# Mutating a nanobody against a Bacteroidota YdhG-like domain-containing protein

Target sequence: MAELKTKPENVDIKAFIDALPDEQRDDCNYLLKTMQKITGEKPEFWTGGMIGFGRYTYQGKTCSGEWFPLGFSPRKNYLSIYLLGYIDESDPLLTNLGKFKAGKGCLNIKRLSDIDKPVLEQIIKNNNKK

Starting nanobody, numbered sequentially along the chain: EVQLQASGGGFVQPGGSLRLSCAASGSTDSINLVGWFRQAPGKEREFVSAIGWGVGDYSYYADSVKGRFTISRDNSKNTVYLQMNSLRAEDTATYYCAPSLDDDRPGDFDYWGQGTQVTVSS

Predicted structure:
Amino acid sequence: MAELKTKPENVDIKAFIDALPDEQRDDCNYLLKTMQKITGEKPEFWTGGMIGFGRYTYQGKTCSGEWFPLGFSPRKNYLSIYLLGYIDESDPLLTNLGKFKAGKGCLNIKRLSDIDKPVLEQIIKNNNKK
Amino acid sequence: EVQLQASGGGFVQPGGSLRLSCAASGSTDSINLVGWFRQAPGKEREFVSAIGWGVGDYSYYADSVKGRFTISRDNSKNTVYLQMNSLRAEDTATYYCAPSLDDDRPGDFDYWGQGTQVTVSS
Repeated sequence: MAELKTKPENVDIKAFIDALPDEQRDDCNYLLKTMQKITGEKPEFWTGGMIGFGRYTYQGKTCSGEWFPLGFSPRKNYLSIYLLGYIDESDPLLTNLGKFKAGKGCLNIKRLSDIDKPVLEQIIKNNNKK
Repeated sequence: EVQLQASGGGFVQPGGSLRLSCAASGSTDSINLVGWFRQAPGKEREFVSAIGWGVGDYSYYADSVKGRFTISRDNSKNTVYLQMNSLRAEDTATYYCAPSLDDDRPGDFDYWGQGTQVTVSS
């Protein structure tokens, strides 16, 4: 039975980020450095166009394989920051984060200038302890 | 919510070609991947191909269709295409398209719509 396997892919992350518009490129370079610093994990490019830090295994409904506990992805009009588990908007850190929209397991922001970077870093640190 | 509608199925002889369309509507900005799946009678649904909706060019194929099928997208029409060449009898199935959303793992496809029938027979 064929299914899509999620895995790290052999894609040049620097080239991918360098091709982004200037504003997204700067924000993505910040996330790259910050997430690597906090987690100690090398960034990897993943199935579906996401940059992740760390690995775990899973079995889903239509897919299986490896995935990451922390990552981000530039979208057409925003940046997605992926965390473990569902977003709890009642979390005091999220109340103080700034302008974002919550997805199922991600924070969607237009620009990093719309959010408080120290608060974001604490959210990432808390995610890393899970 | 996001909706995907597959179309373009039909009858075709072995060795022939067919192009399927998957038109997206609703909350399309939330799509990460669009995937094609197929199901023959009495068999489980299986993955065929997927293409990224976001930035960058990335696509994925099941081994059984590599070299014969090509997935593509037209962003101006919110539509994904599956060009199926060198069709074989074993490609006969109902074909479905479904999204994987940008708020979870890219491989969890959900929100299944109606399929389109592809029949490969002499």

All structures and changes in binding described here are computed, and none has been confirmed by measurement.

## F109W

The starting design is the first reference. Its F109, in CDR3, rests against target L4 and hydrogen-bonds through its backbone to target T62. With tryptophan here, predicted binding is weaker. The candidate cannot be placed reliably, perhaps because the larger ring does not fit beside L4.

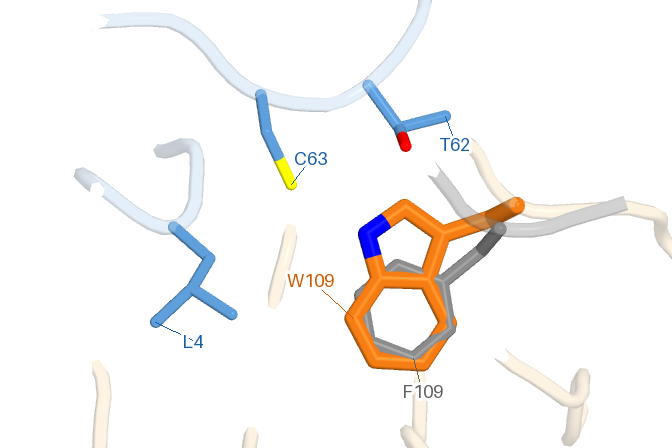
F109W overlaid on the reference pose near target L4, T62 and C63, with the old side chain gray, the new one orange and target residues blue. In every panel, a dashed line is a polar contact in that particular model; only those that persist from model to model count as bonds in the text.

## N32H/P106H/F109I

In CDR1, N32 hydrogen-bonds to the target's G48 backbone and R75. In CDR3, P106 nestles among target T47, G48, M50 and W67, while F109 meets L4. The candidate ranks worse. Its pose is uncertain, and with three contact sites changed, no single mutation can be blamed.

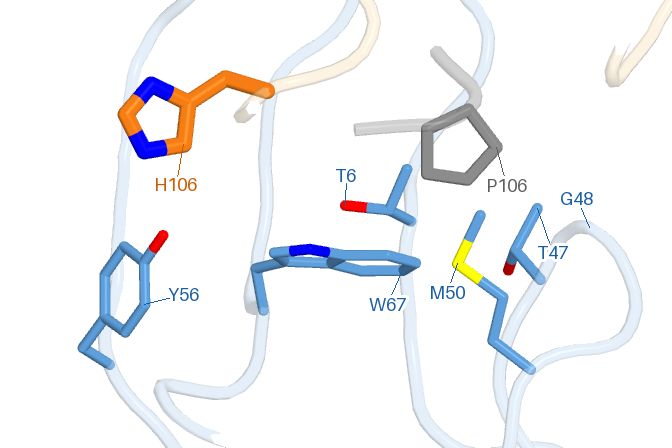
P106H overlaid on the reference pose near target T47, G48, M50 and W67.

## L33I/G56S/D108S/D110G

Binder L33 lies against target G48. The others only graze the target: G56 in CDR2 at F16, D108 in CDR3 along G60 to C63, and D110 at K61. The result is a large predicted loss. No dependable pose emerges, and such light contacts do little to explain the drop.

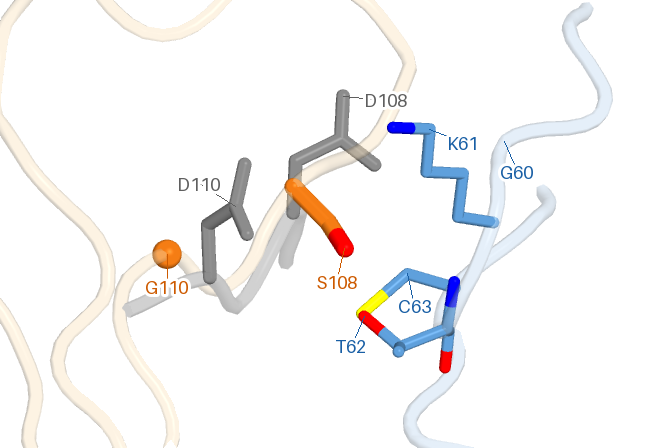
D108S and D110G overlaid on the reference pose beside target G60 to C63.

## D29N/L33I/D102Y

The backbone of D29 in CDR1 bonds to target Y78, and L33 meets G48. D102 in CDR3 hydrogen-bonds to target Y78 and, through its backbone, Y82. These mutations are expected to hurt. Placement is unreliable, though a bulky ring replacing the small acid at 102 is one possible cause.

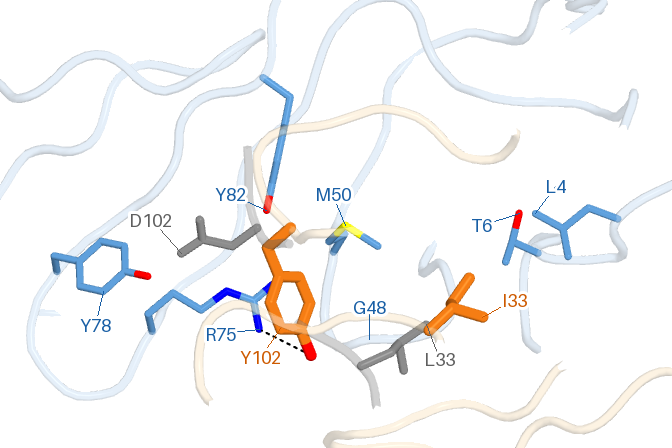
D102Y and L33I, with target G48, R75, Y78 and Y82.

## D108G

Binder D108 only brushes the target loop from G60 to C63. Glycine makes this a far poorer predicted binder. The complex has no trustworthy pose, so the aspartate appears to matter more than its contacts suggest, possibly by shaping CDR3 in this reference.

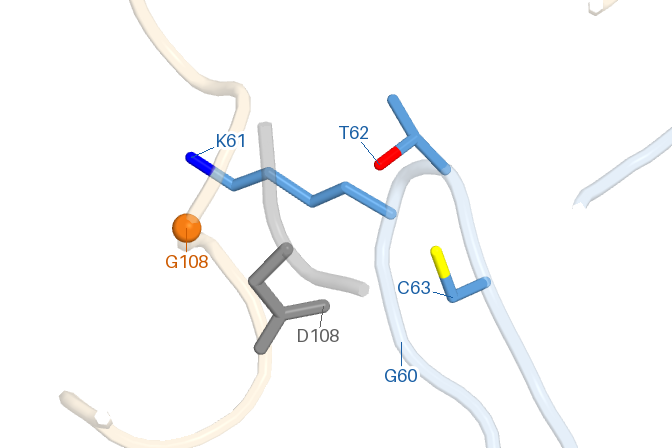
D108G overlaid on the reference pose beside target G60 to C63.

## N32F/L33H/D108I/D110A

Binder N32 bonds to target G48 and R75, L33 meets G48, and D108 and D110 skim the loop around target K61. Predicted binding is much weaker. New contacts cannot be assigned, but the change at 32 removes a hydrogen-bonding amide, and 108 has already proved sensitive.

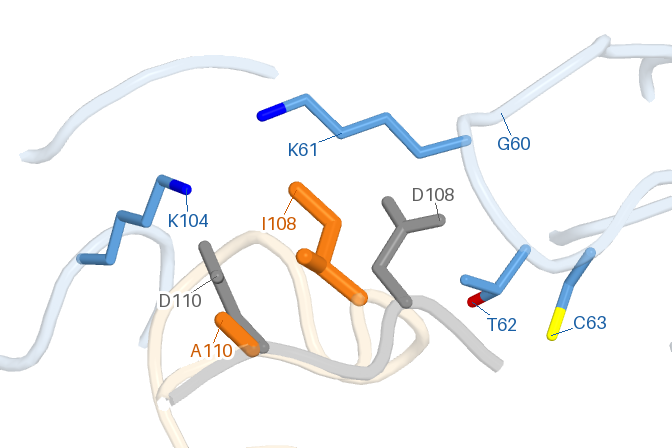
D108I and D110A overlaid on the reference pose near target G60 to C63 and K104.

## Y58D/D102E/D103P/R105Q

Y58 in CDR2 covers target G48 and G49 and bonds to the G48 backbone. In CDR3, D102 engages target Y78 and Y82, D103 meets target G103 and K104, and R105 lies against target Y58 and W67. The candidate ranks worse. Its position is unresolved; losing the ring at 58 or stiffening CDR3 with proline could each contribute.

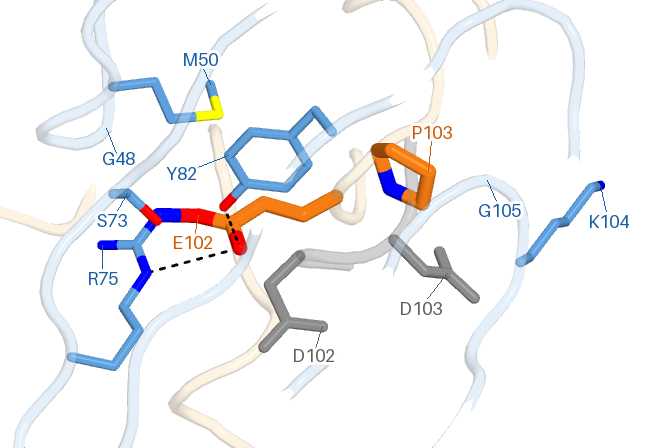
D102E and D103P, with target R75, Y82, K104 and G105.

## N32D

Binder N32 hydrogen-bonds to the target's G48 backbone and R75. Aspartate brings a large predicted loss. No reliable pose is found, although an acid near arginine might seem attractive. Aspartate cannot donate a hydrogen bond as asparagine does, so the link to G48 may be what is missing.

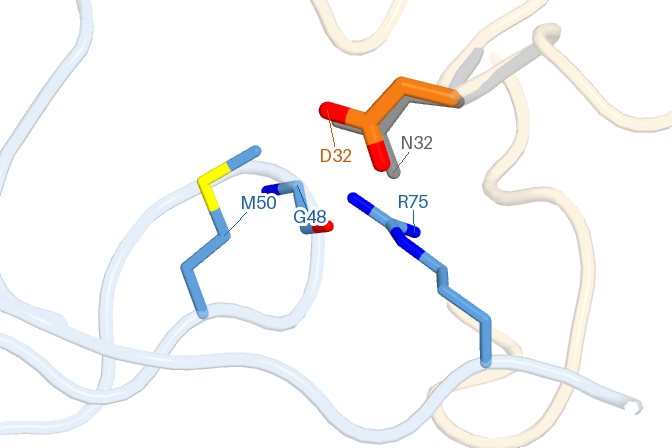
N32D overlaid on the reference pose near target G48, M50 and R75.

## D103G/D104Q/R105L

Binder D103 touches target G103 and K104, D104 forms a salt bridge with K104, and R105 rests on target Y58 and W67. Predicted binding is stronger, and this candidate becomes the reference.

Binder G103 makes only faint contact, Q104 pairs backbone to backbone with target K104 and meets G105, and L105 keeps W67. Nearby, D102 gains contact with target R75 and a hydrogen bond to S80. A more flexible, less acidic loop may settle better here, though the three contributions cannot be separated.

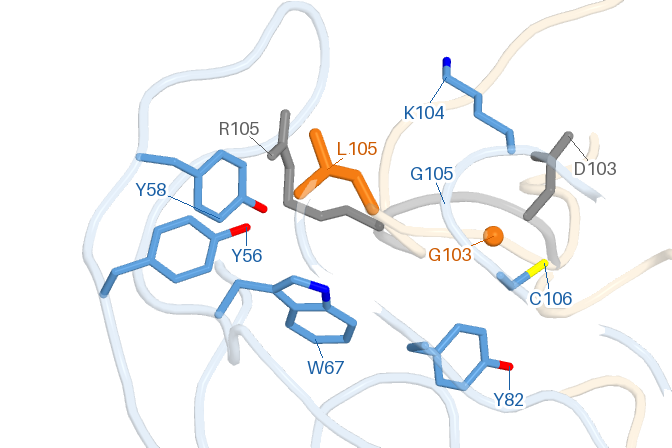
D103G and R105L, with target W67, Y82, K104 and C106.

## S30D/I31E/L105F

In CDR1, S30 grazes target R75 and Y78, and the I31 backbone bonds to R75. Binder L105 leans on target W67. This candidate ranks far worse. It yields no credible pose, leaving open whether the added acids disturb CDR1 or the ring crowds W67.

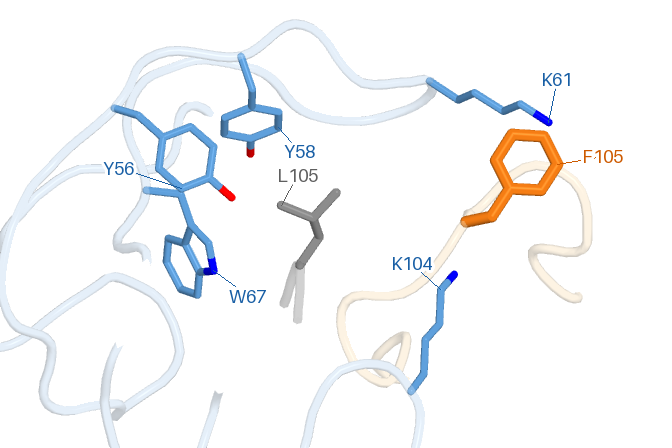
L105F overlaid on the reference pose near target Y56, Y58 and W67.

## Y58N/D102A/D108F

Binder Y58 covers target G49, and D108 skims K61 to C63. Binder D102 now forms a salt bridge with target R75 and hydrogen bonds with Y78, S80 and Y82. The combination is a predicted loss.

The pose shifts: N58 meets target E9, F108 grazes K104, and A102 retains only contact with Y82. Binder I31 and N32 also lose their bonds to R75. Dismantling this polar network is a likely contributor.

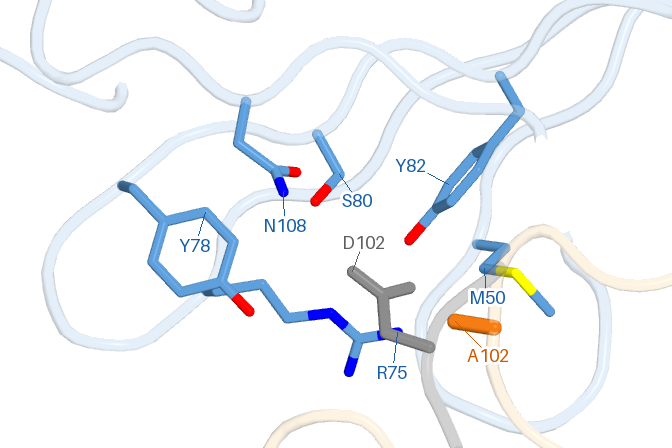
D102A, with target R75, Y78, S80 and Y82.

## G107L

G107 in CDR3 offers a backbone hydrogen bond to target T62 and has no side chain. Leucine is expected to help, and it is carried into the new reference.

L107 fits against target T6, C63 and W67, and its backbone bonds to target Y58. Neighboring D108 gains contact with G60 and a bond to the C63 backbone. The leucine probably fills a largely nonpolar space that glycine left empty.

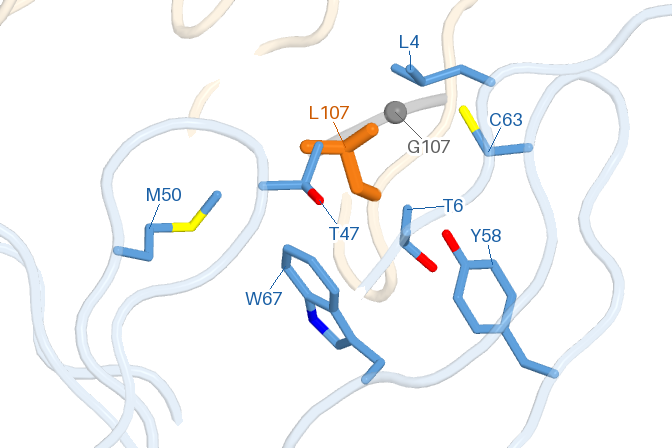
G107L, with target T6, Y58, C63 and W67.

## D108R

Binder D108 now lies against target G60 and K61, hydrogen-bonding to T62 and the backbone from K61 to C63. Arginine gives a poorer predicted binder. The pose moves, R108 finds no lasting contact, and framework F37 loses target T62. A long positive side chain presumably cannot replace the short acid's bonds to this loop.

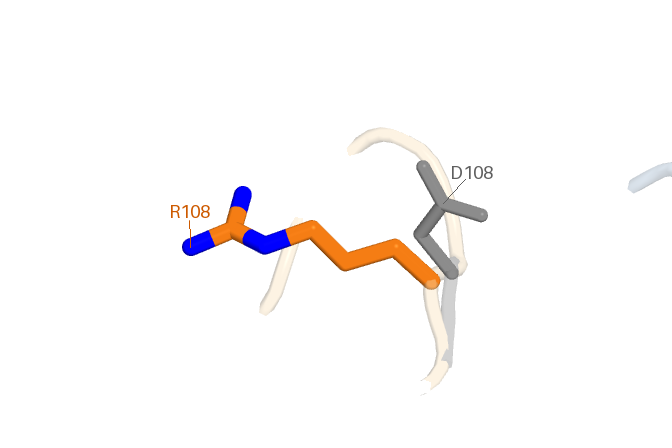
D108R with the old binder laid onto the new pose, where no target residue is close enough to be drawn.

## S30N/L101F/L105R/D108R

Binder S30 brushes target R75 and Y78, and L101 in CDR3 has no consistent contact. L105 meets target W67 and Y82, while D108 holds the loop from G60 to C63. Together the mutations give a predicted gain and form the new reference.

In a shifted pose, the restored R105 hydrogen-bonds to target Y56 and lies along target Y58 and W67. N30 grazes Y78, while F101 and R108 make no lasting contact. Binder Y58 gains a bond to target R75, and framework N78 gains one to K76. Since D108R alone ranks worse, the accompanying mutations appear to compensate. R105 is a plausible contributor because arginine pairs well with aromatic rings, but it is not tested alone.

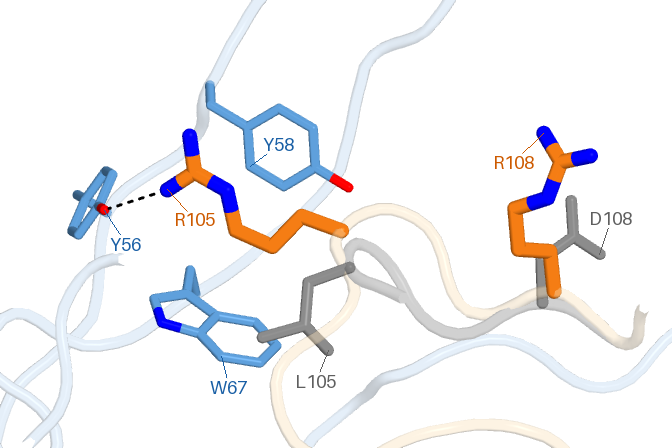
L105R and D108R with the old binder laid onto the new pose, beside target Y56, Y58 and W67.

## N32D/D102N/L107G

Binder N32 now only skims target G48 and R75. D102 keeps its network with target R75, Y78, S80 and Y82, and L107 rests against L4 and K5. Predicted binding is far weaker. The pose is unreliable, but all three changes are suspect: one removes the charge facing R75, one undoes G107L, and N32D already ranked far worse alone.

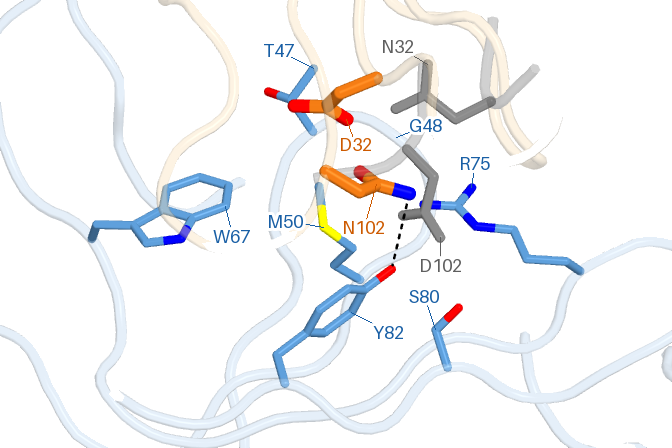
D102N and N32D, with target G48, R75, S80 and Y82.

## The best design

The overall best carries S30N/L101F/D103G/D104Q/G107L/D108R, with position 105 back to arginine. It ranks far better than the start, and its predicted interface is confident.

Final sequence: EVQLQASGGGFVQPGGSLRLSCAASGSTDNINLVGWFRQAPGKEREFVSAIGWGVGDYSYYADSVKGRFTISRDNSKNTVYLQMNSLRAEDTATYYCAPSFDGQRPLRFDYWGQGTQVTVSS

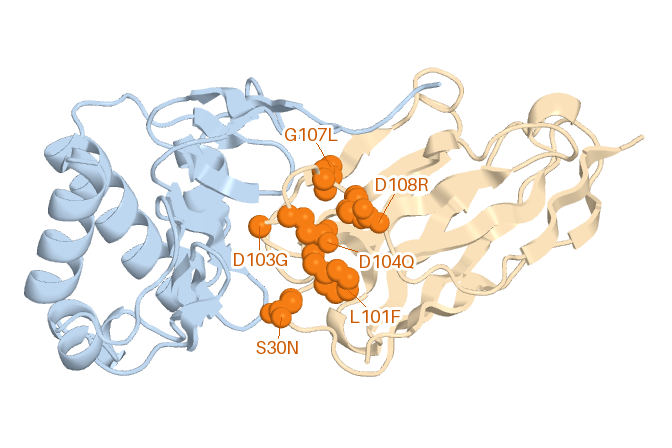
The final complex, with the target pale blue, the binder pale orange and side chains that differ from the start as orange spheres.

## What the predictions favor

The predictions favor a short acid at binder 102, facing target R75, Y78, S80 and Y82. Every replacement ranks worse, though always alongside other mutations. Leucine at 107 has the most direct support, and in the final pose it joins binder F47 and F109 around target L4.

Binder tyrosines 58 and 60 cover the target's G48 region and bond to its backbone, with Y60 also reaching E9. Target W67 accepts leucine or arginine from binder 105, and arginine also bonds to Y56. The salt bridge from binder 104 to target K104 appears dispensable.

The predictions argue against aspartate at binder 32, tryptophan at 109 and a return to glycine at 107. They also disfavor replacing D108 on its own, since it gives way successfully only with other mutations and a shifted pose.